The starting design was an antibody Fv whose heavy and light chains lay across a mostly helical patch of an OsmC family protein.

Target sequence: MEISATVTSSSSAHEATVRTGAASQPLAVPAKAGGRGSAINGGEFLMLALATCYCNDLYREAERLRIPIEGAQVEATAEFPGIGLAATNIRYRATVKSSASAEVLAQLLRETDAVAEVHNTVRAGVPVKLLRE

Starting Fv: VH: DVQLQESGPSLVKPSQTLSLTCSVTGDPNSLFGPSWIRKFPGNRLEYMGFVYGDGDIIYNPSLKSRISITRDTSKNQYYLDLNSVTTEDTATYYCANLFGEYWGQGTLVTVSA VL: DIVLTQSPATLSVTPGNSVSLSCRASQSVGIRLHWYQQKSHESPRLLIKYAKNLMSGIPSRFSGSGSGTDFTLSINSVETEDFGMYFCQQEYSNPITFGGGTKLEIK

Backbone model:
């Protein structure tokens, strides 16, 4: 299943669209003043991708293991040490609102960490290629 | 530390019910288990049934008409009953947690006239 | 049922050499494929979870790879304590199933 994102940017507009297979939807992203791209930077989107993936996967894994959860908060963080440099020290934490015991929730967090797709993509260091033309 | 131990008869006659007990210590939450697995002569492993986090029990469809898994949470004990056994039920029987992290030592049960 | 086919059935190796054990699934199991070791007269021991995640206390000479239908367990520089049976197990679909095993033995 293919997932893609498209940004179209000009001096008067900044538009973002995300797509999974045939399903497409716009994403509201604030523009920088003066038409110079997004007010949300790429590092922020990377952290949001990690947080979103884990949160969705928490619900998926909780359902599979039949663990009741009422809500979750996920925070992902990294340092970006300078222009053009890769992030370092990527880490995240999750808090789960649930009637389950702390030990059950700790297991859920570990099981979810093992199967989180965006996390595993970053861990693997998947090649990124600029296509010509 | 979580420990599991199987107990029960080592010899059962055909057509009888095989009854085994899994005793669990060191797991105060009874987290995700136990499951029952057996190993036949010839090294084939078969999941017989397992317990989800909500306590719901799922049986292997191949055994559904003959198997019952029950539990006594006050004793941290889980019970396997397999009805109408034949010599093909001869195996080493294990209990384990769902995640496969903790296994009992196994108990060999021979079904013979 | 998802059938897991392990090959070879028996693998003879001289200690110090490296080996790879194969597990093929009859349909995709994603990464929900686990590896166990069972030595004579012992219970199964979980080595690798989710295709590649090495369990705590397992030597780093063990590694796993693959996804979907084709999976590999690798042992670099086999040691004498590594001889025994190796099983793959899928957790993608009920009923949970095991492969037929690979026996690792001294050459």
């Amino acid at each position: 299943m293919e997932i893609s994102a498209t940004v179209t940017s000009s001096s008067s507009a900044h538009e973002a669209t995300v797509r999974t297979g045939a399903a497409s939807q716009p994403l509201a992203v604030p523009a920088k003043a003066g038409g110079r791209g997004s007010a949300i930077n790429g590092g922020e989107f990377l952290m949001l991708a990690l947080a979103t993936c884990y949160c969705n996967d928490l619900y998926r894994e909780a359902e599979r293991l039949r663990i009741p959860i009422e809500g979750a908060q996920v925070e992902a963080t990294a340092e970006f040490p300078g222009i053009g440099l890769a992030a370092t020290n990527i880490r995240y934490r999750a808090t789960v609102k649930s009637s389950a015991s702390a030990e059950v929730l700790a297991q859920l967090l570990r099981e979810t960490d093992a199967v989180a797709e965006v996390h595993n993509t970053v861990r693997a260091g998947v090649p990124v290629k600029l296509l010509r033309e | 530390d979580v420990q599991l131990q199987e107990s029960g008869p080592s010899l059962v006659k055909p057509s009888q019910t095989l009854s085994l007990t899994c005793s669990v210590t060191g797991d105060p939450n009874s987290l995700f288990g136990p499951s029952w697995i057996r190993k036949f002569p010839g090294n084939r492993l078969e999941y017989m049934g397992f317990v989800y986090g909500d306590g719901d029990i799922i049986y292997n469809p191949s055994l559904k008409s003959r198997i019952s898994i029950t539990r006594d949470t006050s004793k941290n004990q889980y019970y396997l009953d397999l009805n109408s056994v034949t010599t093909e039920d001869t195996a080493t029987y294990y209990c384990a947690n769902l995640f496969g992290e903790y296994w009992g030592q196994g108990t060999l049960v021979t079904v013979s006239a | 049922d998802i059938v897991l086919t392990q090959s070879p059935a028996t693998l003879s190796v001289t200690p110090g050499n490296s080996v790879s054990l194969s597990c093929r699934a009859s349909q995709s199991v994603g990464i929900r494929l686990h590896w166990y070791q069972q030595k004579s007269h012992e219970s199964p021991r979980l080595l690798i979870k989710y295709a590649k995640n090495l369990m705590s206390g397992i030597p780093s000479r063990f590694s796993g790879s693959g996804s979907g239908t084709d999976f590999t367990l690798s042992i670099n520089s086999v040691e004498t304590e590594d001889f025994g049976m190796y099983f793959c197990q899928q957790e993608y679909s009920n009923p949970i199933t095991f492969g037929g095993g690979t026996k690792l033995e001294i050459k």

Residues are numbered sequentially along each chain, not by an antibody convention. All structures and binding effects described here were computed, and none has been tested experimentally.

Heavy Phe32 and Phe99 covered target Leu65, Ile67, Val104 and Gln107, while heavy Tyr52, Asp54 and Asp56 gathered around target Arg66. Light Arg32 and Glu91 formed salt bridges with target Glu61 and Arg64, respectively. Light Lys49 and Tyr50 met target Glu111, and light Ile31 rested on target Val115. This design served as the first lead.

## Heavy Tyr52 and Asp56

The first mutant changed heavy Tyr52 to Gly and heavy Asp56 to Asn, and was predicted to bind more weakly than the starting design. Glycine left little to lie against target Arg66, and neutral asparagine could not keep the salt bridge to it. Heavy Asp54 lost its bridge too. A new contact between heavy Ile58 and that arginine apparently did not compensate.

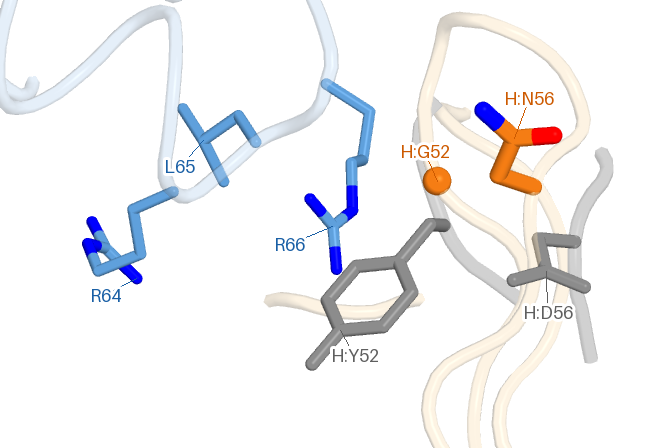
Heavy Tyr52 to Gly and Asp56 to Asn near target Arg64, Leu65 and Arg66, with old side chains gray, new ones orange and target residues blue. The close-ups each come from a single predicted structure, whose polar contacts are dashed; the text counts only contacts that most of the models share.

## Heavy Phe32 and Phe99

Swapping heavy Phe32 to Leu and heavy Phe99 to Asn left a weaker predicted binder. The rings had covered the target surface around Leu65, Ile67 and Gln107, and without them the complex could not be modeled reliably. Lost nonpolar coverage is a plausible cause, though the mutations cannot be judged separately.

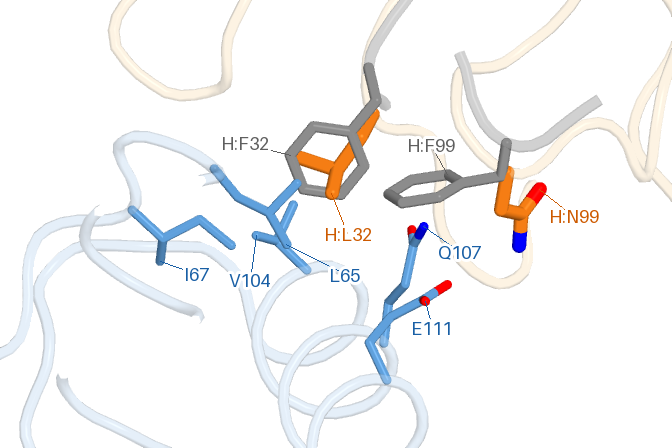
Heavy Phe32 to Leu and Phe99 to Asn beside target Leu65, Ile67, Val104, Gln107 and Glu111.

## Light Ile31

With light Ile31 to Ala, predicted binding worsened. This CDR-L1 isoleucine had nestled against target Val115. The mutant's placement was uncertain, but alanine was probably too short to preserve that hydrophobic contact.

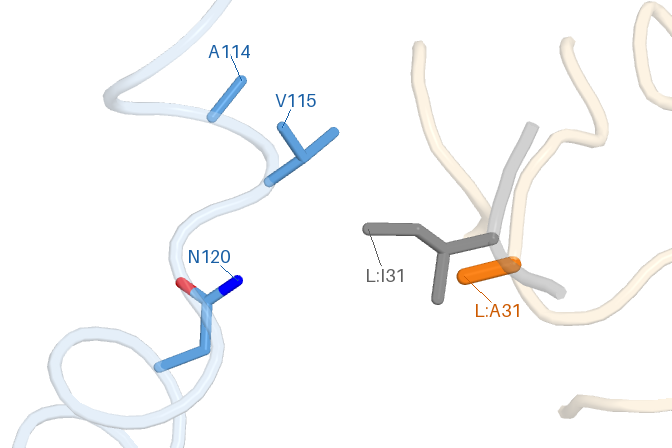
Light Ile31 to Ala near target Ala114, Val115 and Asn120.

## Heavy Asp56 and light Arg32

A mutant carrying heavy Asp56 to Glu and light Arg32 to Gly was predicted to bind far more weakly than the current lead. No dependable binding mode emerged. Glutamate retained the charge that had paired with target Arg66, whereas glycine could neither bridge to target Glu61 nor lie along target Arg64. That makes the light mutation the likelier cause, although it was not isolated.

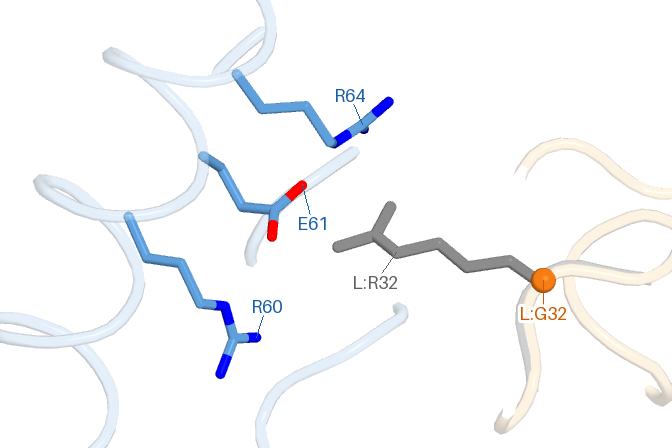
Light Arg32 to Gly, laid onto the earlier design's pose, with target Arg60, Glu61 and Arg64.

## Light Arg32 and Tyr50

Changing light Arg32 to Tyr and light Tyr50 to Leu gave a much weaker predicted binder. Its orientation on the target was unresolved. Tyrosine lacks the charge to pair with target Glu61, and leucine lacks the hydroxyl with which Tyr50 could hydrogen-bond to target Glu111. Either loss may have mattered.

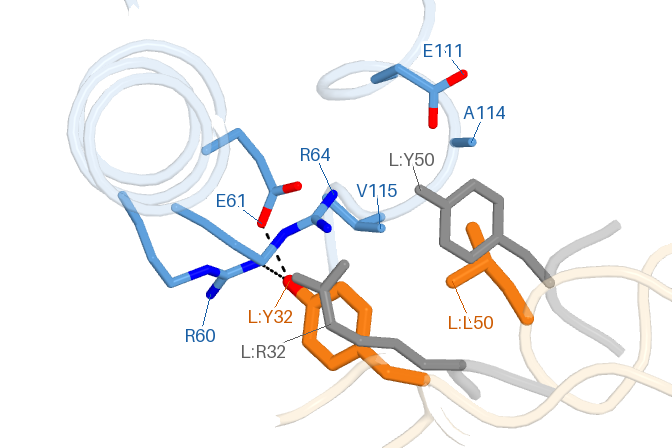
Light Arg32 to Tyr and Tyr50 to Leu with target Arg60, Glu61, Arg64, Glu111, Ala114 and Val115.

## Heavy Asn29 and Ser30

For heavy Asn29 to Lys with heavy Ser30 to Lys, computed binding improved. In CDR-H1, Asn29 had only grazed target Ser101, but Lys29 lay against target Glu103, and heavy Phe32 gained contact with target Leu65. Position 30 made no lasting contact before or after. Positive charge near the glutamate may have helped, although no salt bridge appeared. The mutant became the current lead.

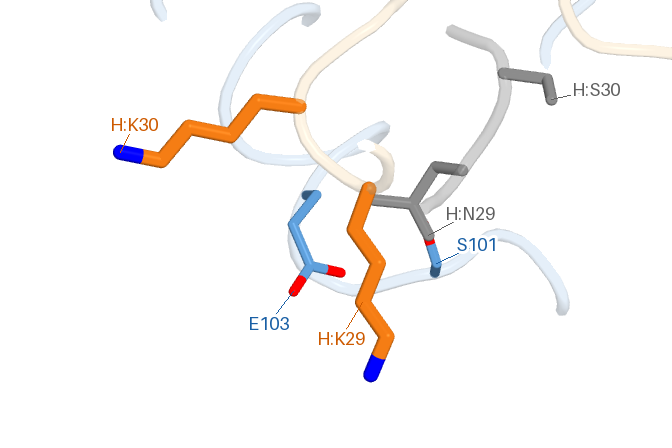
Heavy Asn29 to Lys and Ser30 to Lys near target Ser101 and Glu103.

## Heavy Leu98

The heavy Leu98 to Met mutant was predicted to bind about as strongly as the current lead. The flexible methionine in CDR-H3 settled against target Leu65, which leucine had merely brushed. The closer contact brought no clear benefit, and Leu98 was retained.

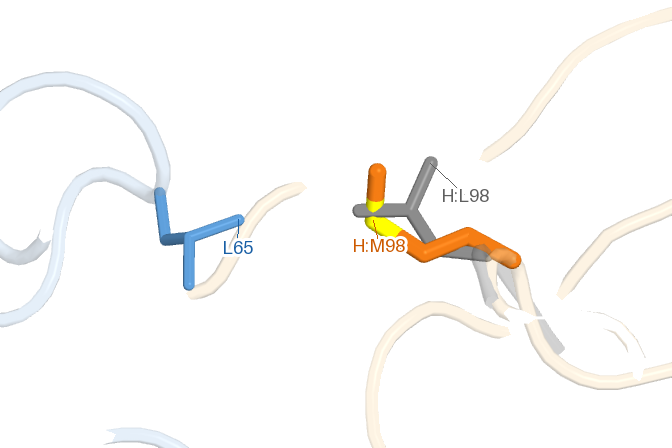
Heavy Leu98 to Met beside target Leu65.

## Heavy Lys29 and Ile58

Swapping heavy Lys29 to Ile and heavy Ile58 to Glu produced a weaker binder in the model. Position 29 lost touch with target Glu103, and heavy Phe32 with target Leu65. Glu58 found no steady partner, although the isoleucine it replaced had skimmed target Arg66. A complementary charge nearby thus did not guarantee a salt bridge.

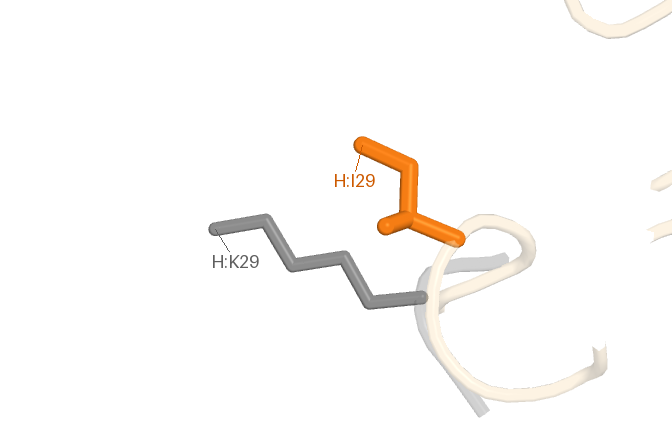
Heavy Lys29 to Ile, with the old binder laid onto the new pose and no target residue close enough to draw.

## Heavy Phe32 and light Arg32

With heavy Phe32 to His and light Arg32 to Ile, predicted binding fell sharply. The model gave no trustworthy arrangement of the complex. Histidine is smaller and more polar than the ring that had covered target Leu65, Ile67 and Val104, and isoleucine cannot form a salt bridge to target Glu61, so both chains may have lost their grip.

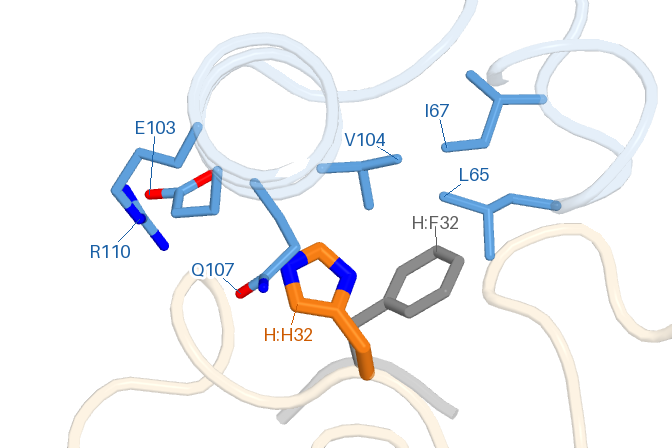
Heavy Phe32 to His, laid onto the earlier design's pose, with target Leu65, Ile67, Glu103, Val104, Gln107 and Arg110.

## Heavy Lys29 and Asp54

The mutant combining heavy Lys29 to Asn and heavy Asp54 to Trp was expected to bind far more weakly than the current lead. Asn29 made only glancing contact around target Glu103. Trp54 still touched target Arg66, but the backbone hydrogen bond between those positions disappeared, as did the one from heavy Gly53 to target Leu65. Heavy Phe32 also left that leucine. The bulky indole may have displaced CDR-H2, compounding the loss of the lysine.

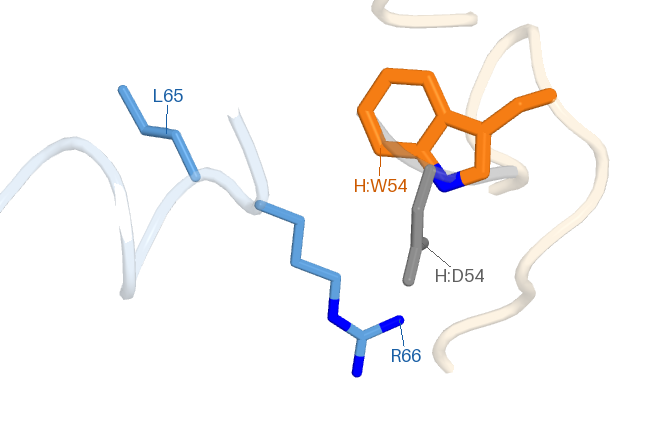
Heavy Asp54 to Trp near target Leu65 and Arg66, with the old binder laid onto the new pose.

## Heavy Phe99

Changing heavy Phe99 to His left the Fv a weaker predicted binder. Histidine kept the contacts with target Gln107 and Glu111 but lost target Leu65. This single mutation suggests that the larger, nonpolar ring was valuable for covering the leucine.

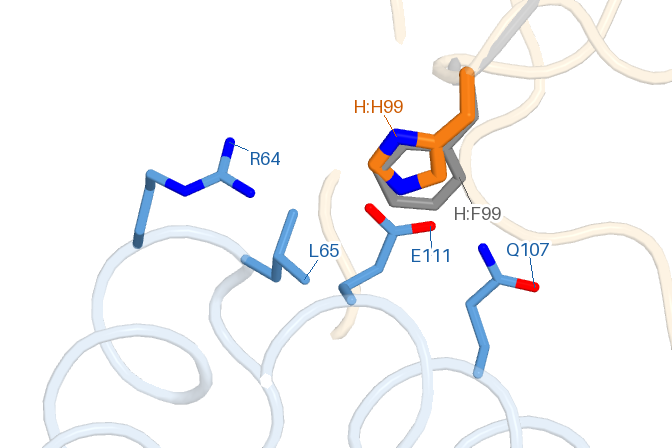
Heavy Phe99 to His with target Arg64, Leu65, Gln107 and Glu111.

## Heavy Phe32 and Leu98

For heavy Phe32 to Tyr with heavy Leu98 to Phe, modeled binding improved. Tyr32 stayed against target Leu65 and Ile67 and added a hydrogen bond to the Leu65 backbone, while its contacts with target Val104 and Gln107 faded. Phe98 made fuller contact with target Leu65 than leucine had. Since methionine had done likewise without benefit, the hydrogen bond is an attractive explanation, but neither mutation was tried alone. Both entered the current lead.

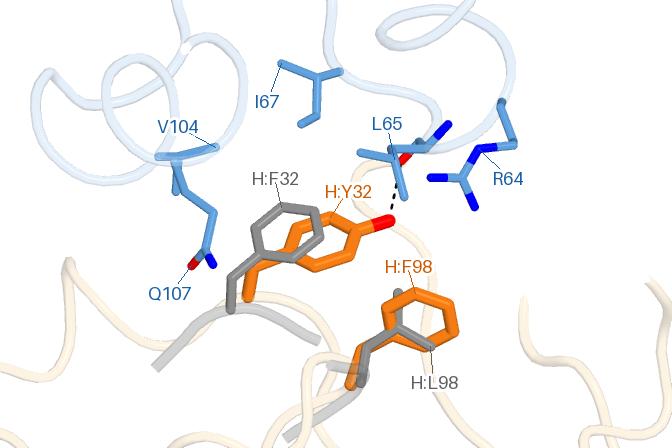
Heavy Phe32 to Tyr and Leu98 to Phe with target Arg64, Leu65, Ile67, Val104 and Gln107.

## Heavy Tyr52 and light Ile31

A mutant with heavy Tyr52 to Gln and light Ile31 to Phe was predicted to bind much more weakly than the current lead. It could not be placed with confidence. Glutamine offers less surface than the ring that had rested on target Leu65 and Arg66, and phenylalanine may have been too bulky beside target Val115.

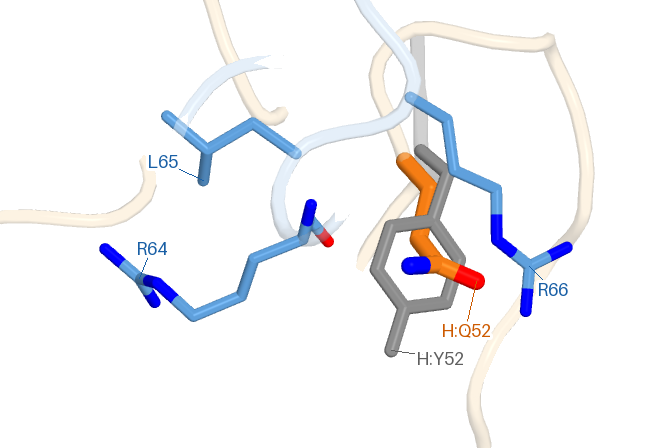
Heavy Tyr52 to Gln, laid onto the earlier design's pose, with target Arg64, Leu65 and Arg66.

## Heavy Phe99 and light Tyr50

Swapping heavy Phe99 to Asn and light Tyr50 to Lys gave a far weaker predicted binder. The binding geometry was left uncertain. Lysine could in principle pair with target Glu111, but the mutant lacked the rings that had covered target Leu65, Ala114 and Val115, a loss that charge probably could not offset.

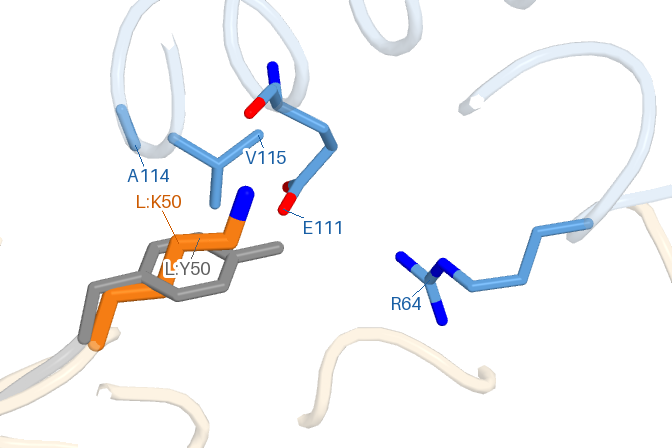
Light Tyr50 to Lys, laid onto the earlier design's pose, with target Arg64, Glu111, Ala114 and Val115.

## Heavy Tyr52

With heavy Tyr52 to Arg, predicted binding improved. Arginine kept the contacts with target Leu65 and Arg66 and added a hydrogen bond to the backbone of target Arg64. That bond apparently outweighed the proximity of like charge on target Arg66. Arginine's reach may distinguish it from glycine and glutamine, although both of those had been accompanied by other mutations. This mutant became the current lead.

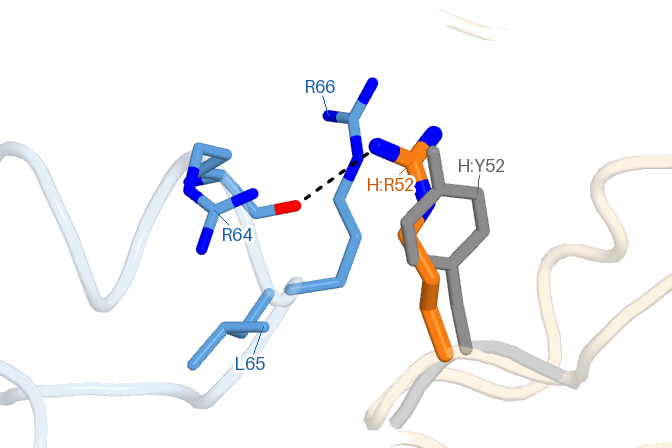
Heavy Tyr52 to Arg with target Arg64, Leu65 and Arg66.

## The resulting design and the target's preferences

The best design carried heavy Asn29 to Lys, Ser30 to Lys, Phe32 to Tyr, Tyr52 to Arg and Leu98 to Phe, with the light chain unchanged. Its interface was modeled with confidence, and it was predicted to bind far better than the starting design.

Final Fv: VH: DVQLQESGPSLVKPSQTLSLTCSVTGDPKKLYGPSWIRKFPGNRLEYMGFVRGDGDIIYNPSLKSRISITRDTSKNQYYLDLNSVTTEDTATYYCANFFGEYWGQGTLVTVSA VL: DIVLTQSPATLSVTPGNSVSLSCRASQSVGIRLHWYQQKSHESPRLLIKYAKNLMSGIPSRFSGSGSGTDFTLSINSVETEDFGMYFCQQEYSNPITFGGGTKLEIK

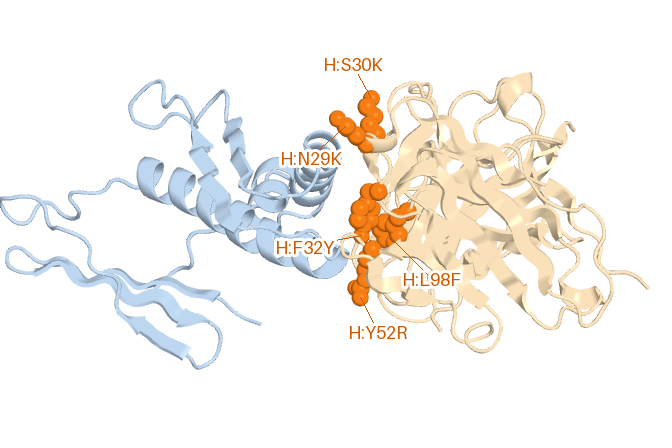
The whole final complex, with the target pale blue, the binder pale orange and side chains that differ from the start as orange spheres.

The predictions favored a binder that surrounded target Leu65 with aromatic rings, at heavy 32, 98 and 99, and hydrogen-bonded to the backbone from target Arg64 to Arg66, through heavy Tyr32, Arg52, Gly53 and Asp54. They also favored lysines at heavy 29 and 30, both of which finally lay against target Glu103. On the light chain, they supported keeping Ile31 against target Val115 and, on the evidence of paired mutations, Arg32 for target Glu61 and Tyr50 for target Glu111. The salt bridges of light Lys49 and Glu91 persisted but were never probed.

The clearest changes to avoid were a smaller, more polar ring at heavy 99 and a shortened side chain at light 31. Mutants with tryptophan at heavy 54 or an uncharged residue at light 32 also fared poorly in the predictions, though always alongside another mutation.